Changes to a helical minibinder against a glucose-specific EIIA protein

The starting design is a 67-residue minibinder made of two helices joined by a loop, and both helices lie against the target, the glucose-specific EIIA component of the phosphotransferase system (PTS) from Gammaproteobacteria. Nothing here is measured in a laboratory: the structures are modelled, and every effect is judged from the predicted interface.

Target sequence: MTMSDKPSSQLTKLDFVAPISGEALPLTEHYEPVISHGLQGQGIMLKPLGSRLVAPCDGVVTEVAATSHQIKLQASHGVIVELTCGSSAITTHGVGFTRKINLGQRVKQGDPLIELDLINIRKQLPHLDIALLISHGVLTTKPHYGSVRVAEETVLTGIIKQK

Starting design: SSLTVSEIREMIEELWERFEEFEERAQGSGEASEEEEEELEAELERFEKEFQELHKMLREELEKLLQ

This is the structural model for those sequences.
């Protein structure tokens, strides 16, 4: 093997905490096939028991869907993080989703993003599975399953290449 | 001939285990010569390439399932 071209090849871990209290499960169990197959990013699924959806890491809000069911953050090192309830949540027209942030806002891990009215959402949707996805900037991820409390446990670890 | 999605996912999990073991060894050595640092960097680059290849293979197999 030839020597690397002298880049400082630096692999670093980035942790993402539980964005909501509930059950952290394999992404393959998400109801939406494009999400469950990982084609929108690597990650983990959460079945929520809590109503507060929070930032899983520090970052800047780069997208908020009109119905507030999906938010993207740019984290450190250009990592793009997505929190989504899946495309079927568009049919709620935002009813049950209360936005706590604005486009362009800087957030810290644990900062509130969306308040969910689980009772109202459940009347509208047969499934409320929340995906934490990394759509860009990671080499690979490792999920951590089980019962989790919002912002208290790491649910996903990514390996990133430092610049 | 070709690997299944399940087999590729298992290979990624095994690669994670190897990477974590490597990290523990590198962290526990404490002091490193210039040659040891170069070897650590080379090993990291090998991990990077292996993860990239496995995830490329995984994506290709998943796309076949969706058409």
């Amino acid at each position: 093997m030839t020597m690397s071209d002298k880049p400082s090849s630096q692999l670093t871990k980035l942790d993402f905490v539980a964005p909501i209290s509930g059950e952290a499960l394999p992404l393959t169990e998400h109801y939406e096939p494009v999400i469950s197959h990982g084609l929108q990013g690597q990650g983990i699924m959460l079945k929520p028991l809590g109503s507060r959806l929070v930032a899983p890491c520090d970052g800047v809000v780069t997208e908020v869907a009109a119905t507030s069911h999906q938010i993207k953050l740019q984290a450190s090192h250009g990592v793009i993080v997505e929190l989504t309830c899946g495309s079927s949540a568009i049919t709620t027209h935002g009813v049950g989703f209360t936005r706590k942030i604005n486009l362009g806002q800087r957030v810290k891990q644990g900062d509130p993003l969306i308040e969910l009215d689980l009772i109202n959402i459940r009347k509208q949707l047969p499934h409320l599975d929340i995906a934490l996805l990394i759509s860009h900037g990671v080499l690979t991820t490792k999920p951590h399953y089980g019962s989790v409390r919002v912002a208290e446990e790491t649910v996903l670890t990514g390996i990133i290449k430092q610049k | 001939s070709s690997l299944t999605v399940s087999e590729i996912r298992e290979m990624i999990e095994e690669l994670w285990e190897r990477f974590e073991e490597f990290e523990e060894r590198a962290q526990g050595s404490g002091e490193a010569s210039e040659e040891e640092e170069e070897e650590l960097e080379a090993e990291l680059e090998r991990f990077e390439k292996e993860f990239q290849e496995l995830h490329k293979m995984l994506r290709e197999e998943l796309e076949k399932l969706l058409q």

On the binder's first helix, Trp16 and Phe19 rest on target strands around Thr140, Ile159 and Leu11, while Glu20 and Glu23 pair with target lysines. On the second, Leu44, Glu48, Phe51, Gln52 and His55 run across the target from Leu11 past Leu139 to Thr140 and Gln42. Near the binder's C-terminus, Leu62, Leu65 and Leu66 gather around target His37. Each candidate is made from the working design, the best so far, and compared with it. The residues being changed are always the binder's.

1. Glu24 to Ala replaces a first-helix residue that has no lasting contact with the target. The change is predicted to be harmless, but it brings no gain and is not kept. Alanine makes no contact either, so the charge at this position seems to contribute little.

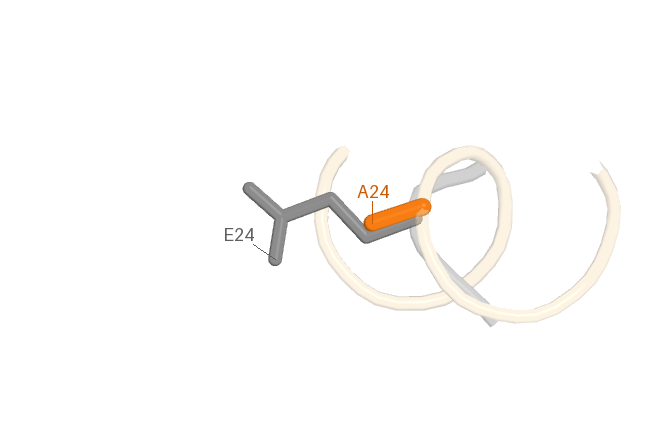
Glu24 to Ala, with the old side chain gray and the new one orange; target residues, blue in these close-ups, are too distant to appear here. Throughout, dashed lines are the polar contacts of just the one model drawn; the text follows the consensus of the predictions, so the two can differ.

2. His55 to Glu falls in the second helix, where the histidine lies against target Gln42 and Thr140 and hydrogen bonds to the threonine. This candidate is a better predicted binder and becomes the working design. Glu55 keeps its hold on Thr140 and adds a hydrogen bond to Gln42, while binder Glu48 gains one to target Ser9. A carboxylate can accept bonds from a hydroxyl and an amide at once, which probably suits this polar spot.

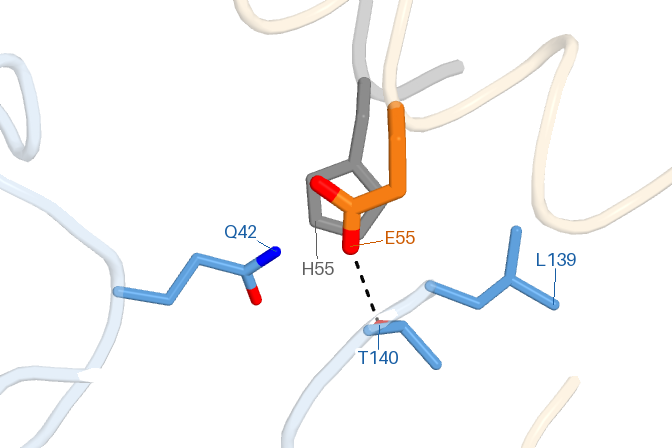
His55 to Glu, beside target Gln42, Leu139 and Thr140.

3. Leu44 to Glu alters a second-helix side chain that rests on target Leu11. The candidate comes out ahead in the prediction, and Glu44 is carried forward. It still touches Leu11, now touches Gln10 as well, and hydrogen bonds to the backbone of both. The likely advantage is that glutamate's carbon stem preserves some packing while its tip reaches backbone groups with which leucine's side chain cannot bond.

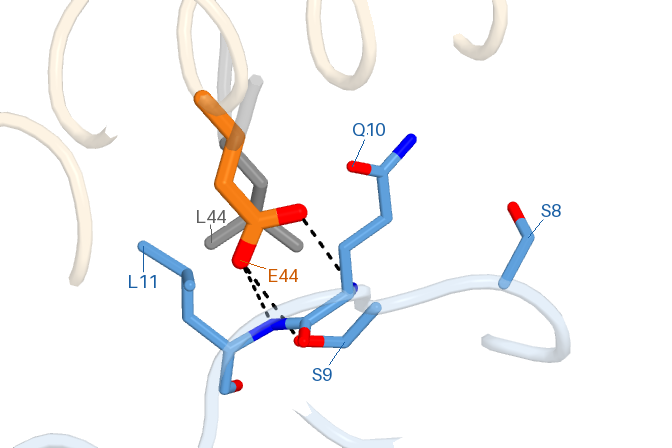
Leu44 to Glu, alongside target Ser8, Ser9, Gln10 and Leu11.

4. Arg9 to Glu, Glu31 to Ala and Leu62 to Phe are made together. Arg9, in the first helix, grazes target Thr28, Ser36 and His37; Glu31, in the loop, has no regular contact; and Leu62, in the second helix, leans on His37. Predicted binding is about level, so the working design stays. Phe62 sits against His37 as leucine did, Glu9 only brushes Thr28, and Ala31 remains free. Binder Glu55 loses its bond to target Gln42. The larger ring finds no new partner, though small opposing effects could be hidden within the group.

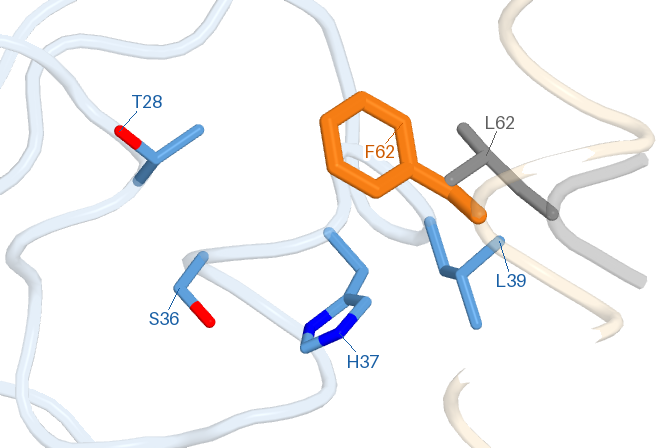
Leu62 to Phe, with target Thr28, Ser36, His37 and Leu39.

5. Gln27 to Glu, Glu44 to Asp and Glu55 to Gln form the next candidate. Gln27, in the first helix, is clear of the target, whereas Glu44 bonds to the backbone of target Gln10 and Leu11, and Glu55 to Gln42 and Thr140. The result is a far poorer predicted binder and is set aside. Asp44 keeps the Leu11 backbone bond but loses the one to Gln10, along with the packing on Leu11. Gln55 retains both hydrogen bonds, Glu27 touches nothing, and binder Phe51 comes off target Leu139. Aspartate's shorter reach is a plausible cause, but the lost charge at position 55 may also count, and this candidate cannot separate them.

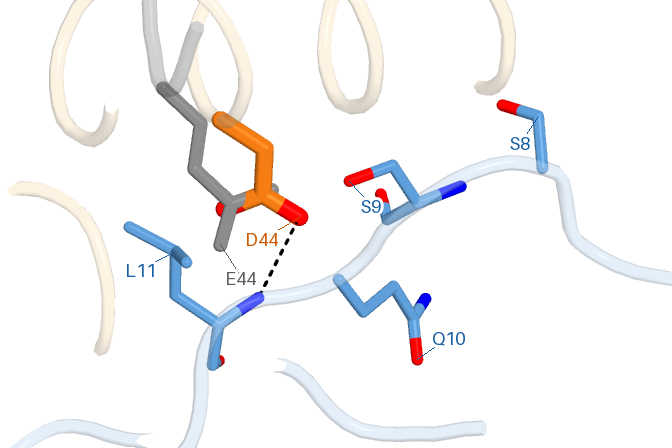
Glu44 to Asp, next to target Ser8, Ser9, Gln10 and Leu11.

6. Trp16 to Glu exchanges a first-helix ring that covers target Thr140, Thr141, Lys142 and Ile159, with hydrogen bonds to Thr140 and the backbone of Thr141. The change is predicted to be very harmful and is dropped. The model can no longer place the binder reliably, so there are no new contacts to describe. Glutamate might seem a natural partner for Lys142, but it presumably cannot replace the broad, mostly nonpolar face of the indole ring.

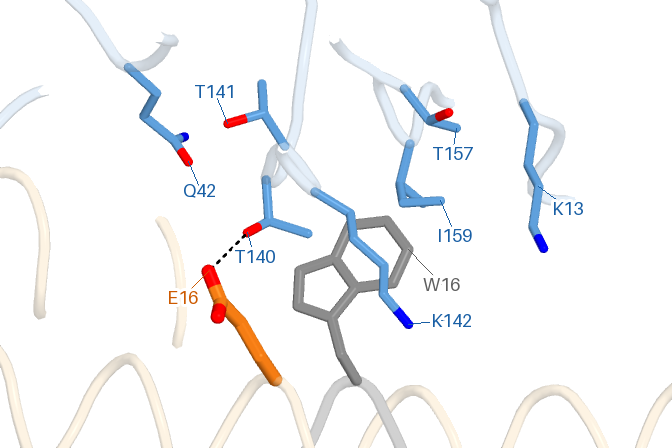
Trp16 to Glu, among target residues including Thr140, Thr141, Lys142 and Ile159.

7. Glu10 to Ala removes a charge early in the first helix, from a residue that does not engage the target. The candidate comes out even in the prediction and is not adopted. Ala10 is also out of contact, and both residues sit comfortably in helices, which may explain the indifference.

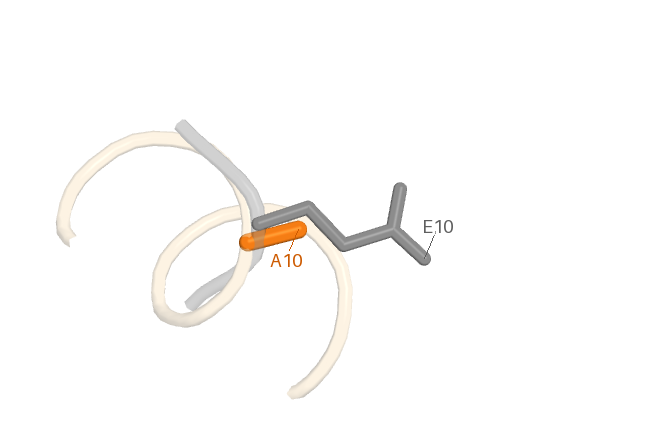
Glu10 to Ala, with no target residue near enough to draw.

8. Ala26 to Val enlarges a side chain late in the first helix that has no persistent target contact. The predicted effect is neutral, and alanine stays. Valine's two extra carbons find no stable partner on the target, so they apparently add nothing to the interface.

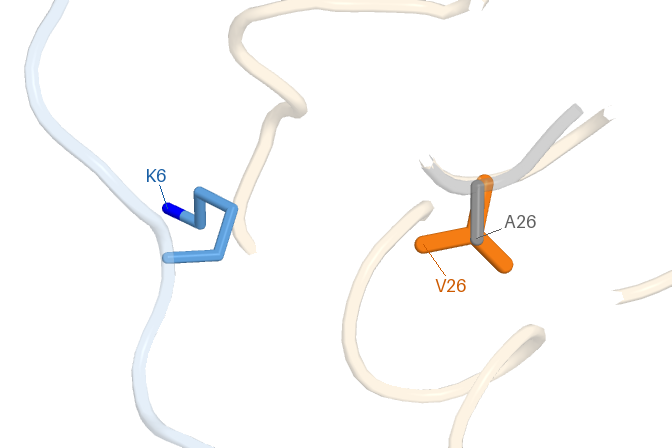
Ala26 to Val, with target Lys6 nearby.

9. Val5 to Ala trims a residue near the start of the first helix, where valine makes no sustained contact with the target. This change is predicted to be helpful and joins the working design. Ala5 is likewise off the interface, so contacts do not explain the gain. Alanine favors a helix more than the branched valine does, but a benefit through the binder's own fold is only a possibility.

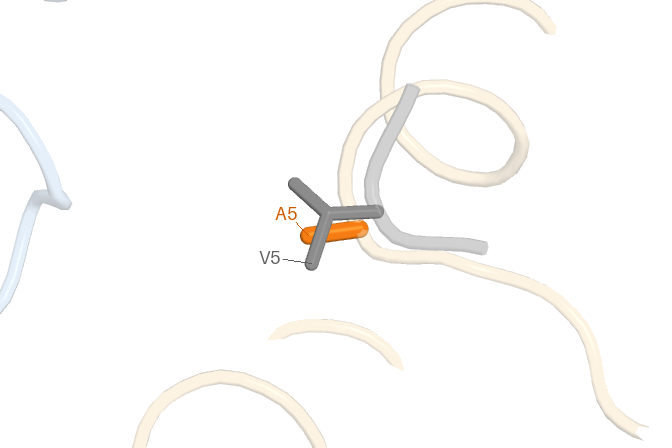
Val5 to Ala, with no target residue close enough to show.

10. Glu23 to Ala, Phe51 to Ile and Leu65 to Val touch three parts of the interface. Glu23, in the first helix, forms a salt bridge with target Lys13. In the second, Phe51 lies on Leu139, Thr140 and Ile159, and Leu65 on His37. The candidate falls far behind in the prediction and is discarded. No dependable bound arrangement emerges. Removing a charge pair while shrinking two nonpolar side chains probably takes away too much support, although the loss cannot be assigned to any one change.

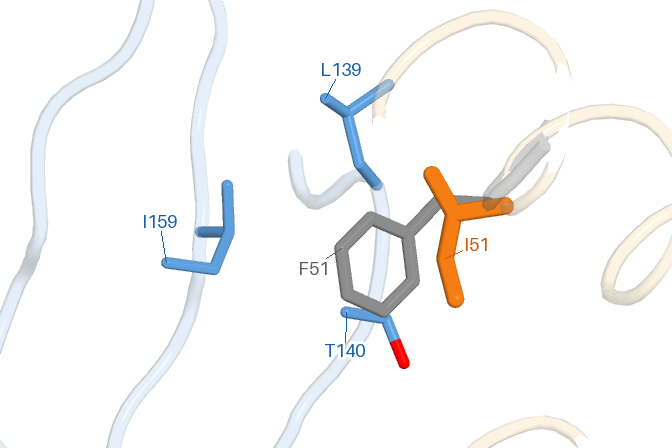
Phe51 to Ile, facing target Leu139, Thr140 and Ile159.

11. Gln27 to Glu is now made alone, at a first-helix position with no regular target partner. It is predicted to be harmless, without improving on the working design, and is not kept. Glu27 stays off the target. This suggests that the large loss in candidate 5 comes from position 44, position 55 or both.

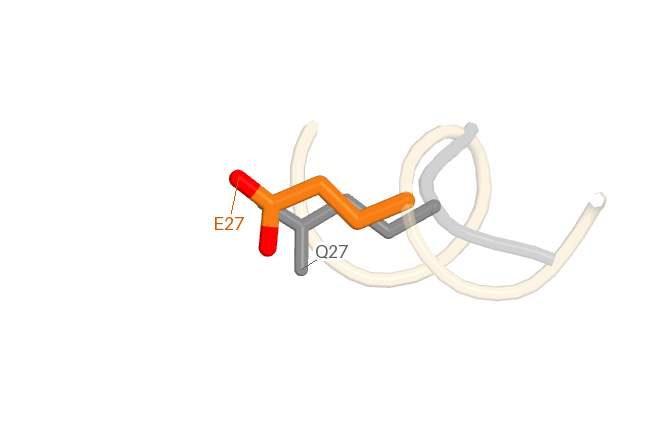
Gln27 to Glu, with no target residue within drawing range.

12. Arg46 to Glu reverses the charge of a second-helix residue that holds no contact with the target. The candidate is neither a better nor a poorer predicted binder, and arginine remains. Glu46 finds no partner either. Although the target site carries several lysines, extra negative charge seems of little use without one in reach.

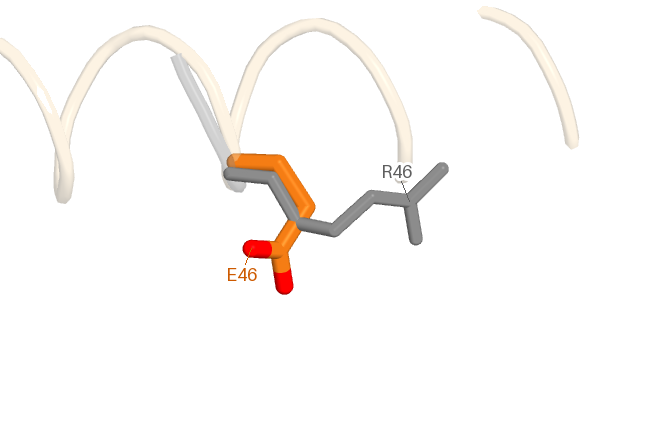
Arg46 to Glu, with no target residue close enough to appear.

13. Glu37 to Gln, Leu62 to Gln and Glu63 to Leu all lie in the second helix. Binder Glu37 brushes target Pro7, Leu62 rests on target His37 and Gly38, and Glu63 just reaches Leu39. The combination comes out ahead in the prediction, and all three enter the working design. Gln37 settles against Pro7 and hydrogen bonds to the backbone of target Asp5. Gln62 keeps leucine's contacts and adds a bond to the backbone of His37, which binder Arg9 ceases to bond with. Leu63 still only skims Leu39. The amides may help by tying both ends of the helix to the target's backbone, but no single change can be credited.

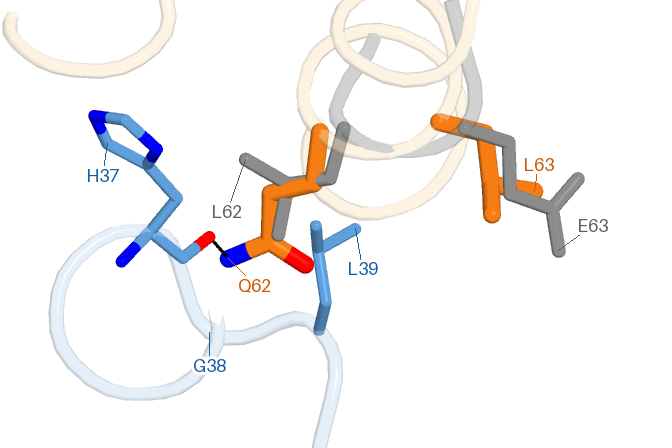
Leu62 to Gln and Glu63 to Leu, near target His37, Gly38 and Leu39.

14. Trp16 to Leu puts a smaller nonpolar residue in the first helix. The tryptophan here spans target Thr140, Thr141, Lys142, Thr157 and Ile159, hydrogen bonding to Thr140 and the Thr141 backbone. The candidate is a poorer predicted binder, so Trp16 stays. Leu16 touches only Lys142, the binder shifts on the target, and Gln62 loses its packing against target His37. Taken with the glutamate result, this suggests that the site needs the ring's breadth and hydrogen bonding, and that nonpolar character alone is insufficient.

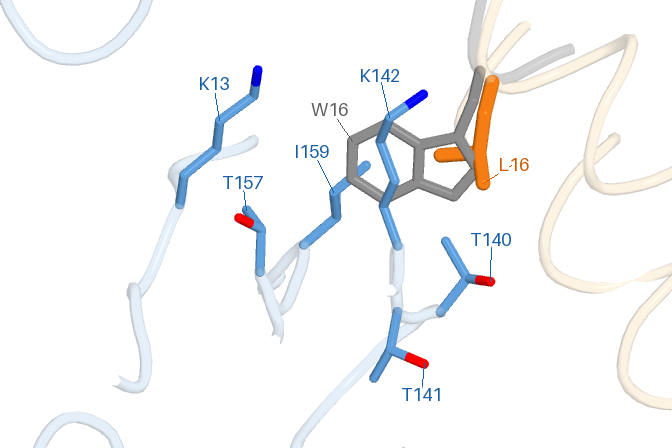
Trp16 to Leu, with target residues including Thr140, Thr141, Lys142, Thr157 and Ile159.

15. Leu66 to Tyr sits at the end of the second helix, where leucine leans on target Leu39. The two designs come out level in the prediction, and leucine is retained. Tyr66 keeps the Leu39 contact and extends to target Val34. There is evidently room for a ring, but added contact at this edge does not seem to strengthen predicted binding.

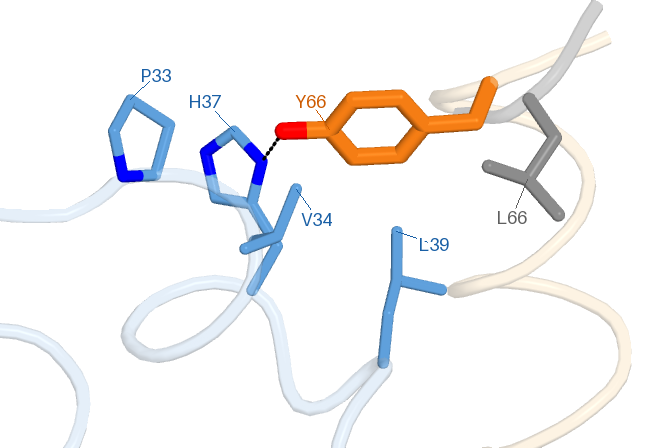
Leu66 to Tyr, beside target Pro33, Val34, His37 and Leu39.

16. Arg46 to Glu returns on the updated working design, with the second-helix arginine still free of the target. Once again the change is predicted to be neutral and is left out. Glutamate gains no contact, consistent with a position that tolerates either charge.

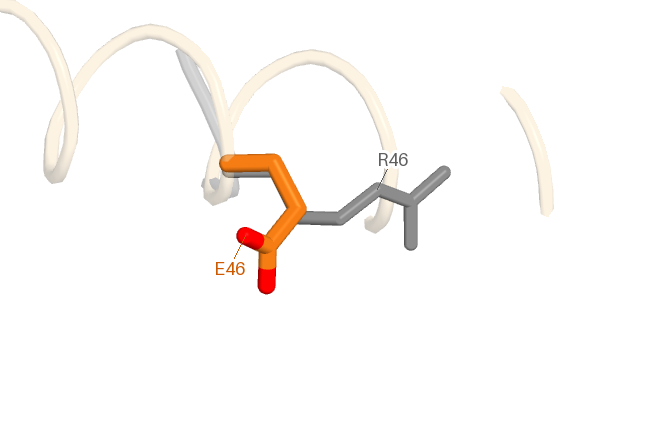
Arg46 to Glu, without any target residue near enough to be shown.

17. Ala26 to Val is also repeated, with the first-helix alanine still lacking a target partner. Predicted binding is essentially unchanged, and so is the working design. Val26 forms no lasting contact, which again suggests that a little more bulk here is irrelevant to the interface.

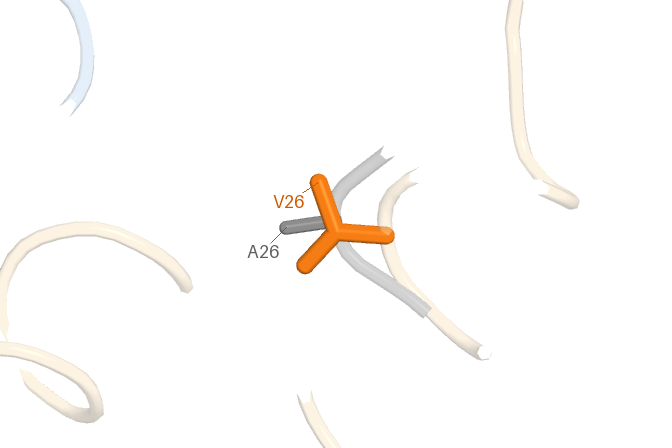
Ala26 to Val, in the vicinity of target Lys6.

18. Arg9 to Ala, Glu31 to Gln and Leu63 to Gly are combined. Arg9, in the first helix, lightly touches target Thr28 and His37, loop residue Glu31 has no firm contact, and Leu63, in the second helix, grazes Leu39. The candidate comes out behind in the prediction and is not kept. Ala9 and Gln31 stay clear of the target, while Gly63 remains marginally near Leu39. Binder Leu66 gains contact with target His37, but Glu55 loses its bond to Gln42. That bond is also lost in candidate 4 without a net cost, so the contacts give no clear explanation. Glycine may loosen the helix, though its effect is not isolated.

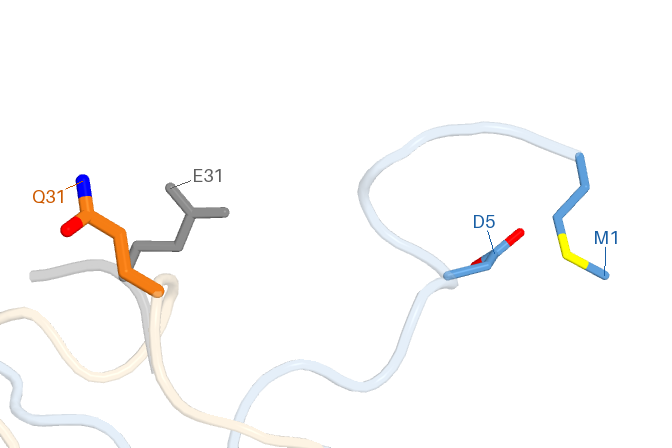
Glu31 to Gln, with target Met1 and Asp5.

The best design overall is candidate 13, a far better predicted binder than the start, with a confidently modelled interface. It carries Val5 to Ala, Glu37 to Gln, Leu44 to Glu, His55 to Glu, Leu62 to Gln and Glu63 to Leu.

Final design: SSLTASEIREMIEELWERFEEFEERAQGSGEASEEEQEELEAEEERFEKEFQELEKMLREEQLKLLQ

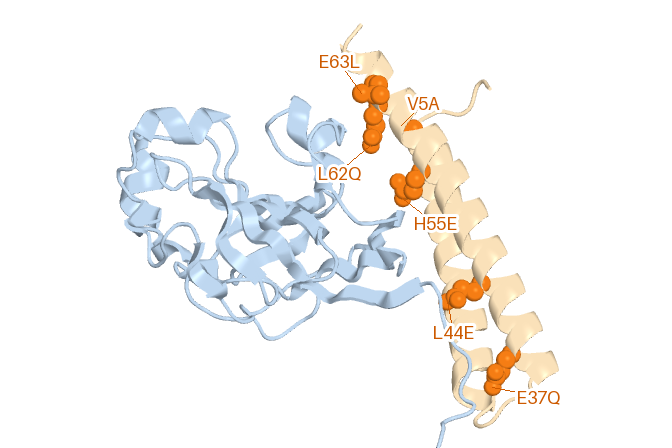
The final complex, with the target pale blue, the binder pale orange and the side chains that differ from the start as orange spheres.

For this target, the predictions favor an aromatic center bordered by polar side chains long enough to reach their partners. Binder Trp16 is the clearest requirement, covering target Thr140 to Lys142, Thr157 and Ile159. Phe19 and Phe51 complete the nonpolar patch over target Leu11, Leu139 and Ile159. Around it, binder Glu20, Glu23 and Glu48 pair with target Lys142, Lys13 and Lys161, respectively. These phenylalanines and salt bridges are not tested singly, so their individual worth is uncertain.

Along the second helix, the predictions favor glutamate at position 44, which in the final model bonds to target Ser9 and the Gln10 backbone, and at position 55, which bonds to Gln42 and Thr140. Glutamines at binder positions 37 and 62 reach the backbone of target Asp5 and His37, with support only as part of a combined change. Alanine is preferred to valine at position 5 for reasons the contacts leave open.

The predictions argue against replacing Trp16 with a smaller residue, shortening Glu44 while neutralizing Glu55, and cutting back Glu23, Phe51 and Leu65 together. They also disfavor the combination that strips Arg9, neutralizes Glu31 and puts glycine at position 63. The changes tried at positions 10, 24, 26, 27, 46 and 66 are tolerated but offer no expected gain in binding.